A nanobody against Paramecium succinate dehydrogenase assembly factor 3

The site on succinate dehydrogenase assembly factor 3 from Paramecium poses a problem of mixed chemistry. Its helices set charged side chains beside aromatic and aliphatic ones, and a binder that covers them must compensate for the water it strips from each polar group. This series compares nanobody variants at that surface. All structures are computed models, and every effect on binding is a prediction drawn from them, with nothing measured.

Target sequence: MDQLKGIGMQVFYTILKQHRRKLRPEMRILGDAYVKEEFRQAHQKANQEQYIEFLKRWAIYIEELDKSKQIGRDLTSEEKALLNEDQIDNLAKLKEFSKQQKSE

Starting nanobody: EVQLVESGGGLVQPGGSLRLSCAASGFTFSKYPMSWVRQAPGKGLEWIGRITPFGNTLYNPSLKSLVTISRDNSKNTLYLQMNSLRAEDTATYYCARDGYPSFHQTVEALDYWGQGTTVTVSS

In silico complex, binder last:
Amino acid sequence: MDQLKGIGMQVFYTILKQHRRKLRPEMRILGDAYVKEEFRQAHQKANQEQYIEFLKRWAIYIEELDKSKQIGRDLTSEEKALLNEDQIDNLAKLKEFSKQQKSE
Amino acid sequence: EVQLVESGGGLVQPGGSLRLSCAASGFTFSKYPMSWVRQAPGKGLEWIGRITPFGNTLYNPSLKSLVTISRDNSKNTLYLQMNSLRAEDTATYYCARDGYPSFHQTVEALDYWGQGTTVTVSS
């Protein structure tokens, strides 16, 4: 467990480093606070199996951040308003595509 | 097969309270963060908040005072407690699974969705 928590601290600091590289300041503040609390809770509550899965999920997050495809800029209030009806339509389309065919 | 089934919706008077449930199956519920999202009639999707496997919550700031998200991993159930309900809280409420940890307000990271349960707040 001590070795695993050591690896977890390396993952934690890697996440913070990636936040500095990839997130705008407003998003960085929120992301850093959230990740800090997540790791605090995991260190207090997780057993070994839960902690391994926790780290695997955060490793996926690091990979996605590095690619910059899913967590770049948060939407403005105006952009959220323009996407509201489109998000409803997109959800319906995604559900239909999942039943009929898959994107790459 | 991942399934998420919301329940507990209905008609409630302004100022009232309601607790929604989401029964999860087809995956190891205790491993995933879970979110609640709502959609008022004629409006877009509004993310309510999320809860991690360890119970840490993050809320939409505009809804933080109205809602509490909890989970019972032994029952594979996600909960949304809503208090002091107003007419503008009339919406369809969805539970959804997060594909990986996330803290930005986007519905695109949610990989599986329930069918929704409708809450109507009216006199």

Numbering is sequential along each chain and follows no antibody scheme. Each round edits the reference, the best nanobody so far, which is initially the starting design.

Round 1 makes p.Tyr32Gln, and the call is that predicted binding is down. In the reference, this CDR1 tyrosine lies against target Arg57 and hydrogen-bonds to it. The variant cannot be placed reliably, so it is only an inference that glutamine is a poor substitute for a broad ring beside the arginine.

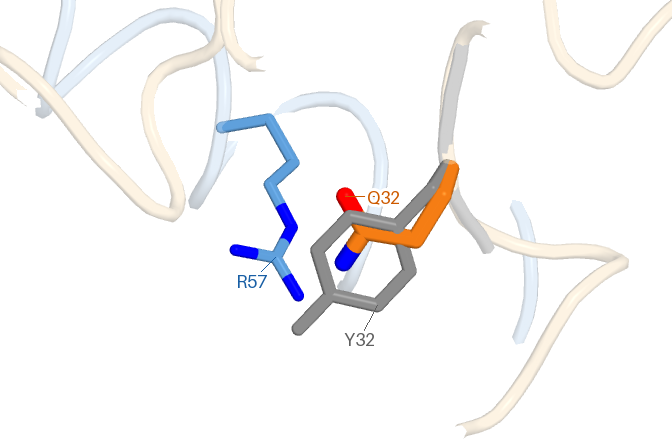
The p.Tyr32Gln variant is laid onto the reference pose near target Arg57, with the old side chain gray, the new one orange and target residues blue. Here and below, any dashes link polar atoms that lie close in one sampled model; the description keeps to bonds found in a majority of the models.

In round 2, the computed effect of p.Gly99Ser + p.Pro101Phe on binding is negative. In the reference CDR3, Gly99 grazes target Arg57, while Pro101 rests on target Arg57 and Trp58. Both edits add bulk and alter backbone preferences, but no dependable pose emerges and neither can be blamed alone.

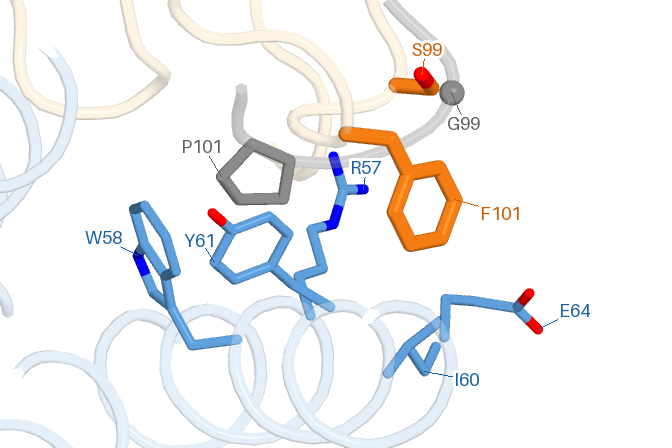
The p.Gly99Ser + p.Pro101Phe edits appear with target Arg57, Trp58, Ile60, Tyr61 and Glu64.

In round 3, the modelled grip of the p.Arg50Phe variant loosens. Arg50 of CDR2 donates a hydrogen bond to target Tyr34, which a phenyl ring cannot do. That loss is a plausible cause, although the variant's placement is too uncertain to show it.

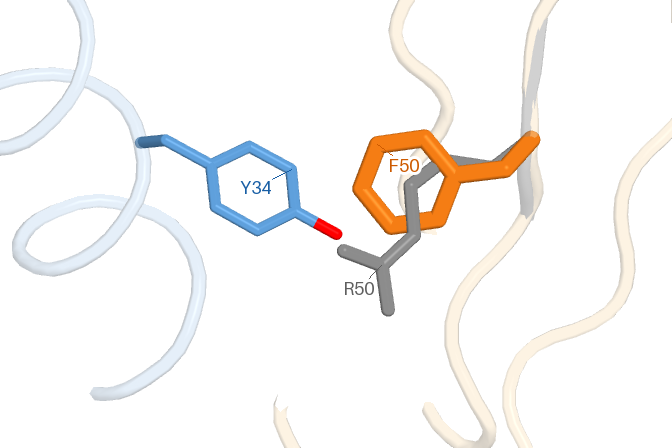
The p.Arg50Phe variant is laid onto the reference pose beside target Tyr34.

Under p.Leu58Tyr + p.Gln105Asn, in round 4, interaction with the target is expected to be favoured. Tyr58 in CDR2 keeps the leucine's contact with target Tyr34, reaches target Leu82 and hydrogen-bonds to target Glu38. In CDR3, Asn105 brushes target Glu79, where glutamine had no stable partner. The pose shifts: the backbone of binder Ser30 gains a bond to target Gln50, while binder Tyr32 loses its packing on target Arg57 and binder Asn56 its bond to target Glu38. The contacts suggest a role for the tyrosine, but this round cannot separate the edits. Both enter the reference.

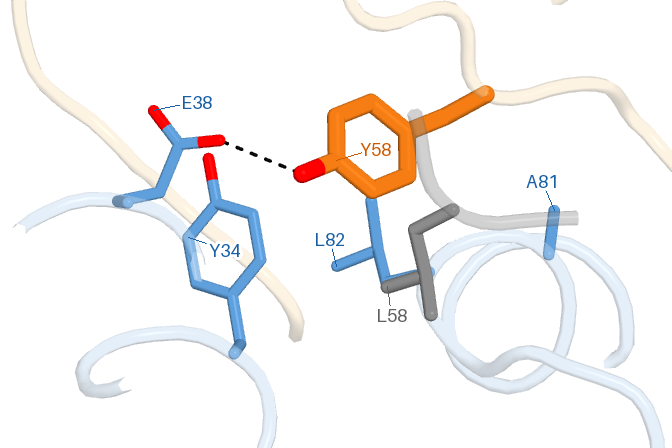
The p.Leu58Tyr edit is shown with target Tyr34, Glu38, Ala81 and Leu82.

For p.Lys31Asn, in round 5, predicted binding is up. The CDR1 lysine forms a salt bridge with target Glu49 and lies against target Glu53. Asparagine trades the bridge for a hydrogen bond, adds contact with target Gln50, and retains both the earlier packing and a backbone bond to target Arg57. A short amide may fit this polar patch with less loss of freedom than a long, flexible lysine. The edit is carried forward.

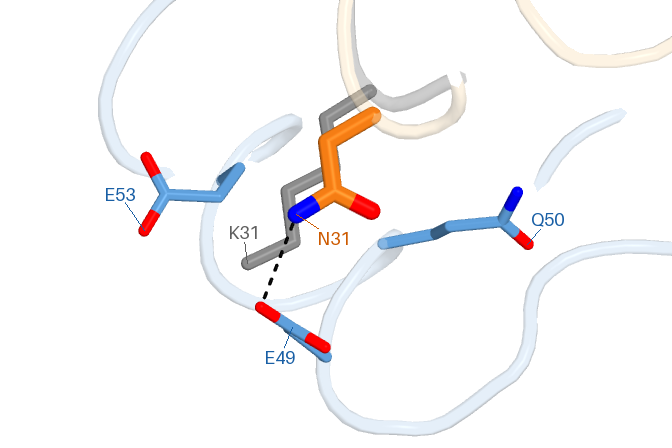
The p.Lys31Asn edit is shown with target Glu49, Gln50 and Glu53.

In round 6, the predicted effect of p.Tyr100His is negative. The CDR3 tyrosine spans target Ile60, Tyr61 and Glu64, whereas histidine misses Tyr61. The smaller, more polar ring probably covers this helix face less well.

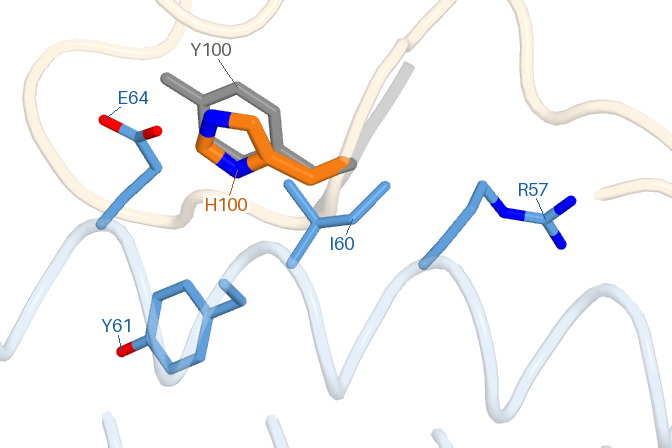
The p.Tyr100His edit appears with target Arg57, Ile60, Tyr61 and Glu64.

In round 7, the computed grip of p.Pro53His + p.Pro101Leu loosens sharply. In the reference, Pro53 of CDR2 only skims target Gln50, and binder Pro101 sits against target Arg57 and Trp58. There is no trustworthy pose to interpret. A second setback involving Pro101 suggests that its ring helps shape CDR3, though each comes with another edit.

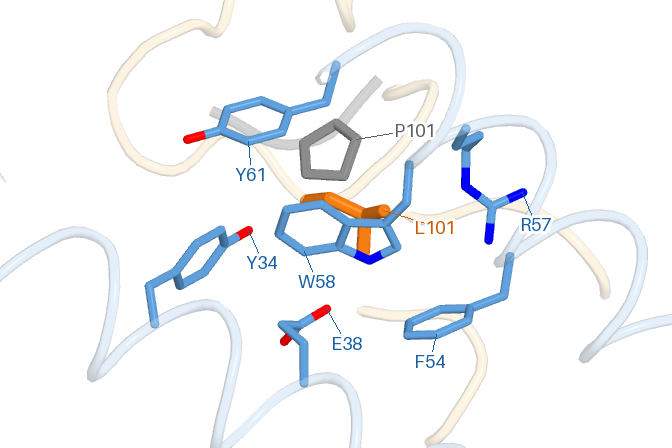
The p.Pro101Leu edit is laid onto the reference pose among target Tyr34, Arg57, Trp58 and Tyr61.

Under p.Asn31Gly + p.Pro53Met, in round 8, interaction is predicted to be disfavoured. Glycine keeps the backbone bond to target Arg57 but gives up the contacts with target Glu49, Gln50 and Glu53. Methionine settles against target Gln50, and the pose moves, gaining CDR2 contacts while losing others, including the bond from binder Ser30. Removing the amide may be the cost, but the edits are not separated.

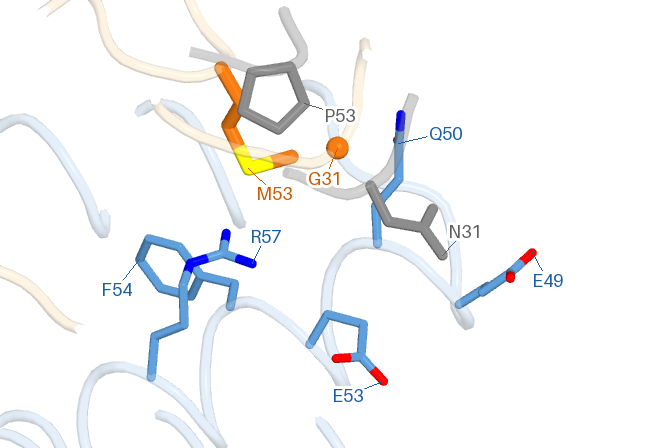
The p.Asn31Gly + p.Pro53Met edits appear with target Glu49, Gln50, Glu53, Phe54 and Arg57.

The call for p.Pro33Tyr, in round 9, is that modelled binding is down. The CDR1 proline leans on target Arg57, whereas tyrosine hydrogen-bonds to target Glu38 and Trp58. Binder Tyr32 regains its packing on the arginine, but binder Ser30 and Asn31 lose their bonds to target Gln50 and Glu49. The new bonds apparently fail to repay the disturbance to the rest of the loop.

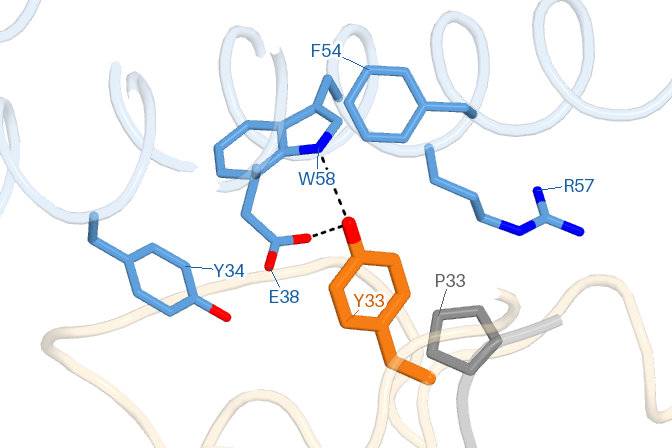
The p.Pro33Tyr edit is shown with target Tyr34, Glu38, Phe54, Arg57 and Trp58.

In round 10, the expected effect of p.Asn56Leu on binding is neutral. This CDR2 asparagine hydrogen-bonds to target Gln41. Leucine still touches that residue and also reaches target Glu37, so added packing seems to offset the lost bond. The reference keeps asparagine.

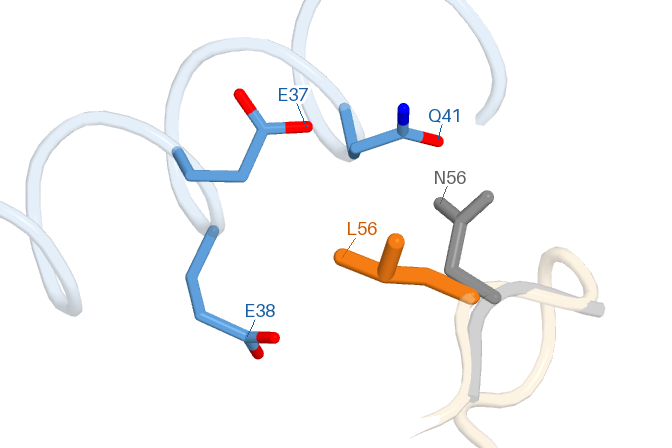
The p.Asn56Leu edit appears with target Glu37, Glu38 and Gln41, with the reference laid onto the new pose.

In round 11, the predicted grip of the p.Tyr58Phe variant loosens. The ring still meets target Tyr34, but the bond to target Glu38 is gone. The pose shifts, and binder Asn56 takes up a bond to that glutamate while binder Pro61 and His104 lose contacts. Since only a hydroxyl is removed, this comparison supports its value in round 4.

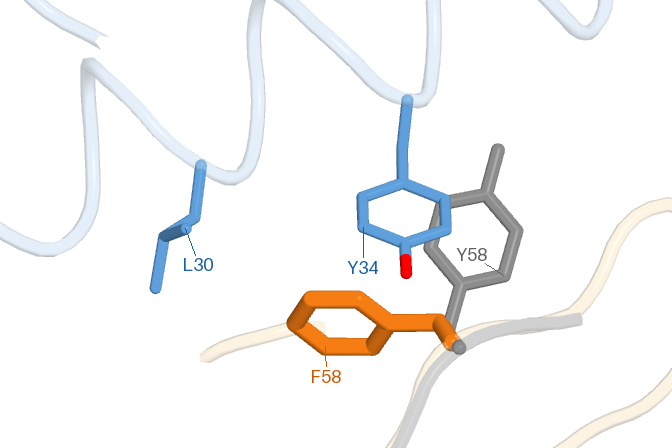
The p.Tyr58Phe edit appears with target Leu30 and Tyr34, with the reference laid onto the new pose.

Under p.Phe54Leu, in round 12, interaction is computed to be disfavoured. The CDR2 phenylalanine covers target Gln41, Ala42, Lys45 and Ala46. Leucine misses Gln41, and binder Ser30 loses its backbone bond. The small alanines probably leave a shallow surface that suits a flat ring better than a branched chain.

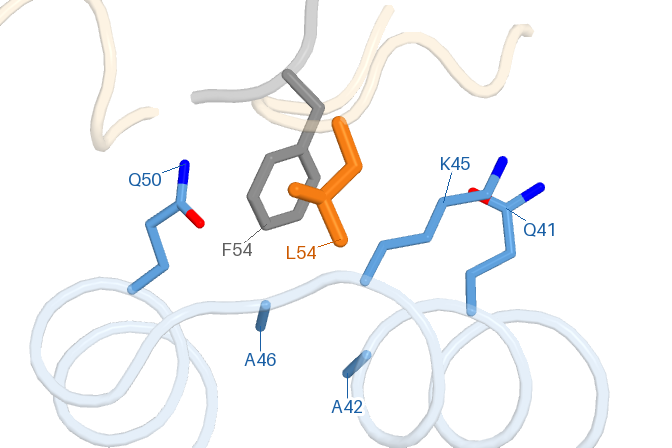
The p.Phe54Leu edit is shown with target Gln41, Ala42, Lys45, Ala46 and Gln50.

For p.Phe54Gln, in round 13, predicted binding is far down. Of the ring's partners only target Lys45 remains, and a new bond from binder Tyr32 to target Glu53 does not make up the difference. The order of phenylalanine, leucine and glutamine suggests that nonpolar character matters here as well as breadth.

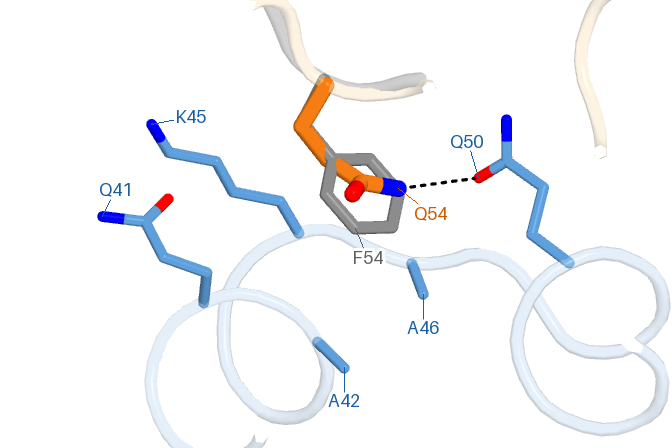
The p.Phe54Gln edit is shown with target Gln41, Ala42, Lys45, Ala46 and Gln50.

In round 14, the modelled grip of p.Phe103Ile neither tightens nor loosens. The CDR3 phenylalanine lies among target Leu23, Met27, Leu30, Gly31, Tyr34 and Tyr61. Isoleucine keeps only Leu30 and Gly31, and neighbouring CDR3 contacts also lapse. The contacts do not explain this tolerance, and the reference keeps phenylalanine.

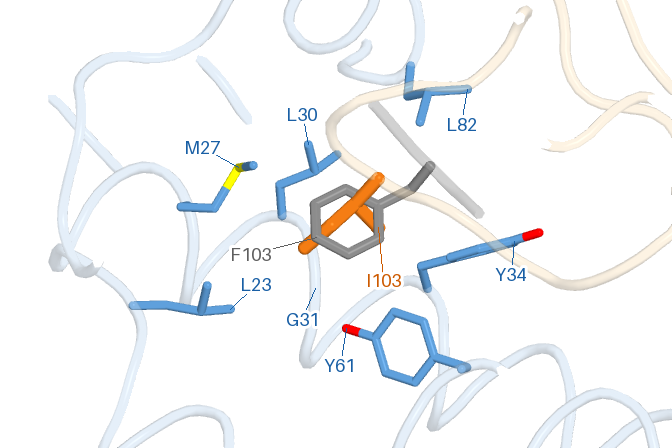
The p.Phe103Ile edit appears with target Leu23, Met27, Leu30, Gly31, Tyr34 and Tyr61.

Under p.Asn31Tyr + p.Thr52Lys, in round 15, interaction is expected to be strongly disfavoured. Tyrosine preserves the asparagine's packing but lacks its hydrogen bond to target Glu49. In CDR2, lysine forms a salt bridge with target Glu38, which threonine hardly reaches. Confining and desolvating the lysine may be costly, but the contacts do not account for so large a decline or assign it to either edit.

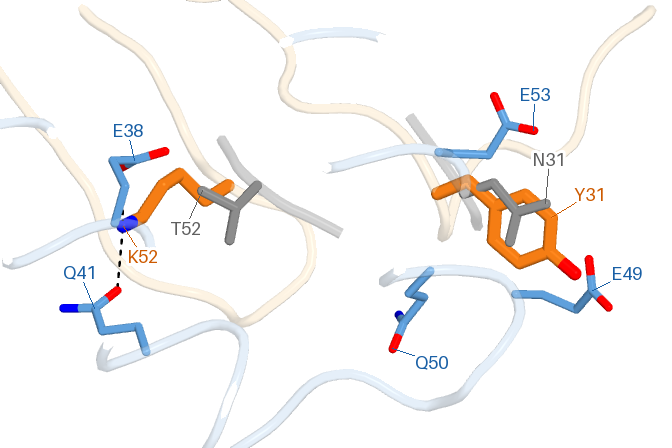
The p.Asn31Tyr + p.Thr52Lys edits appear with target Glu38, Gln41, Glu49, Gln50 and Glu53.

In round 16, the computed effect of p.Phe103His is negative. In a shifted pose, histidine touches target Leu23, Gly31 and Ile71 and hydrogen-bonds to target Tyr61, but leaves target Met27, Leu30 and Tyr34. Because isoleucine also sheds contacts yet is tolerated, polarity in this greasy patch is the likelier liability.

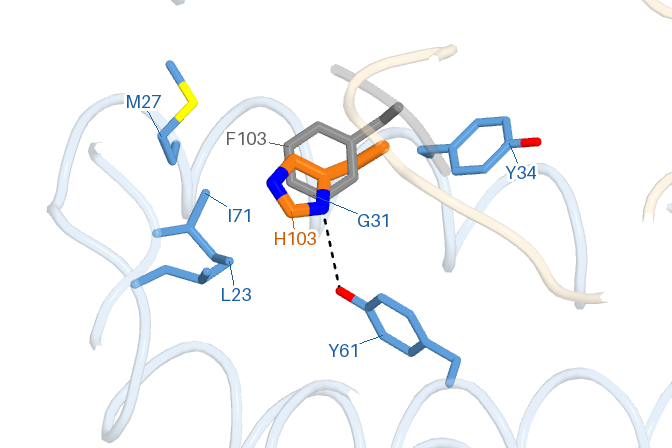
The p.Phe103His edit appears with target Leu23, Met27, Gly31, Tyr61 and Ile71, with the reference laid onto the new pose.

In round 17, the predicted grip of the p.Pro53Glu variant tightens. In place of proline's glancing contact with target Gln50, glutamate forms a salt bridge with target Arg57. Binder Phe54 also gains contact with the target's own Phe54. Charge pairing with an arginine already held by CDR1 and CDR3 plausibly helps, as may the reseated ring. The edit joins the reference.

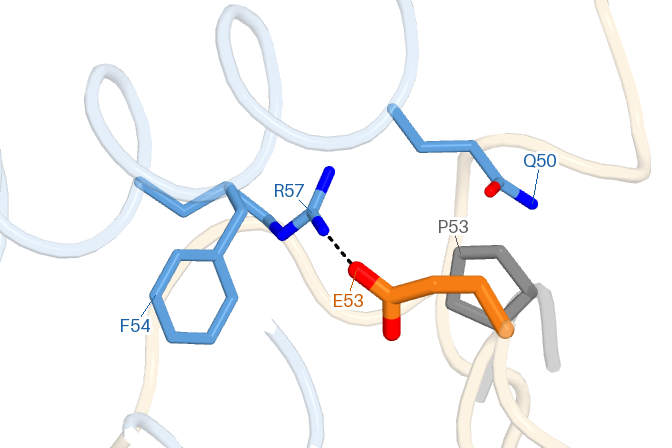
The p.Pro53Glu edit is shown with target Gln50, Phe54 and Arg57.

Under p.His104Lys, in round 18, interaction is predicted to be essentially unaffected. The CDR3 histidine's packing against target Ile71 gives way to backbone hydrogen bonds linking binder Lys104 with target Glu79 and binder Phe103 with target Arg73. The exchange appears even, and histidine stays.

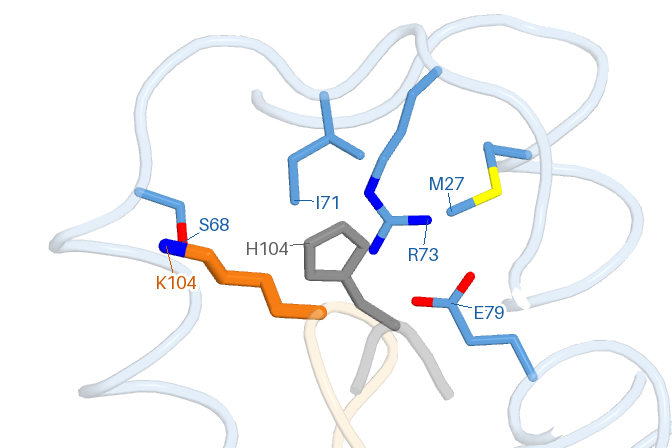
The p.His104Lys edit appears with target Met27, Ser68, Ile71, Arg73 and Glu79.

The call for p.Pro101Asp + p.Phe103Arg, in round 19, is that computed binding is down. Aspartate touches target Tyr61 instead of Arg57 and Trp58, and arginine retains only target Leu23 and Met27. The pose moves, adding hydrogen bonds from binder Thr52 and Asn56 but costing binder Asn31 some packing and binder Arg50 its bond to target Tyr34. Charges probably suit this largely nonpolar region poorly, though their separate effects are unknown.

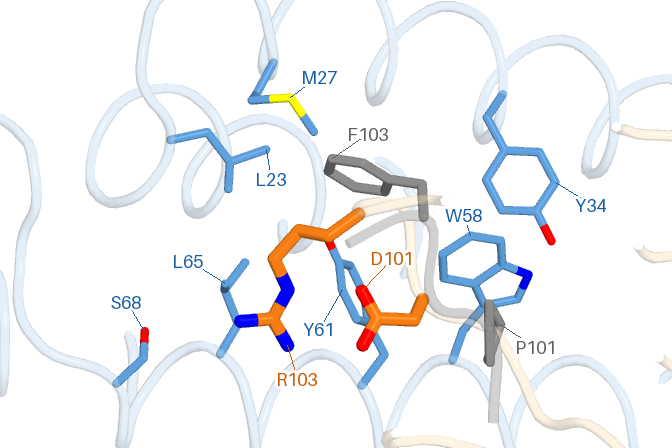
The p.Pro101Asp + p.Phe103Arg edits appear with target Leu23, Met27, Tyr34, Trp58 and Tyr61.

The best design of the series carries p.Lys31Asn + p.Pro53Glu + p.Leu58Tyr + p.Gln105Asn. Its predicted binding ranks far above that of the start, and its interface is modelled with moderate confidence.

Final nanobody: EVQLVESGGGLVQPGGSLRLSCAASGFTFSNYPMSWVRQAPGKGLEWIGRITEFGNTYYNPSLKSLVTISRDNSKNTLYLQMNSLRAEDTATYYCARDGYPSFHNTVEALDYWGQGTTVTVSS

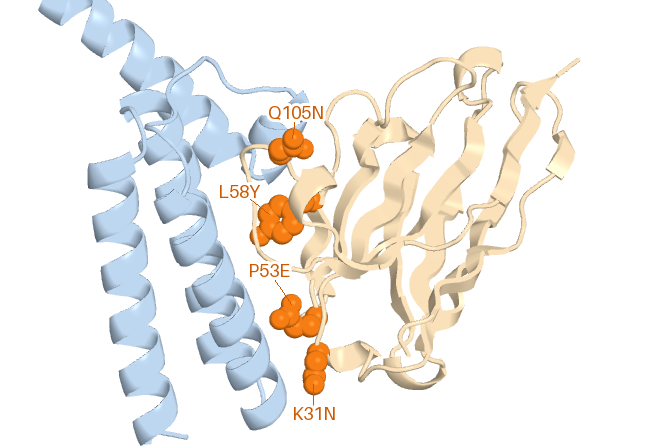
The whole final complex shows the target in pale blue and the binder in pale orange, with side chains that differ from the start as orange spheres.

The predictions favour a binder that covers the target's nonpolar patches with nonpolar side chains and gives its polar groups well-placed partners. On the binder, the covering comes from phenylalanine at 54, tyrosine at 100 and a hydrophobic residue at 103, where isoleucine does about as well as phenylalanine. The preferred polar partners are Asn31 for target Glu49, Arg50 for target Tyr34, and the Tyr58 hydroxyl for target Glu38. Target Arg57 is best surrounded by binder Glu53, Tyr32, Pro33 and Pro101, although the evidence for Pro101 comes only from paired edits. Binder positions 56 and 104 tolerate the alternatives tried, and the contribution of Asn105 is unresolved. The models argue against polar residues at 54 and 103, against trimming the interface tyrosines, and against gaining a new bond at the expense of a loop's existing contacts.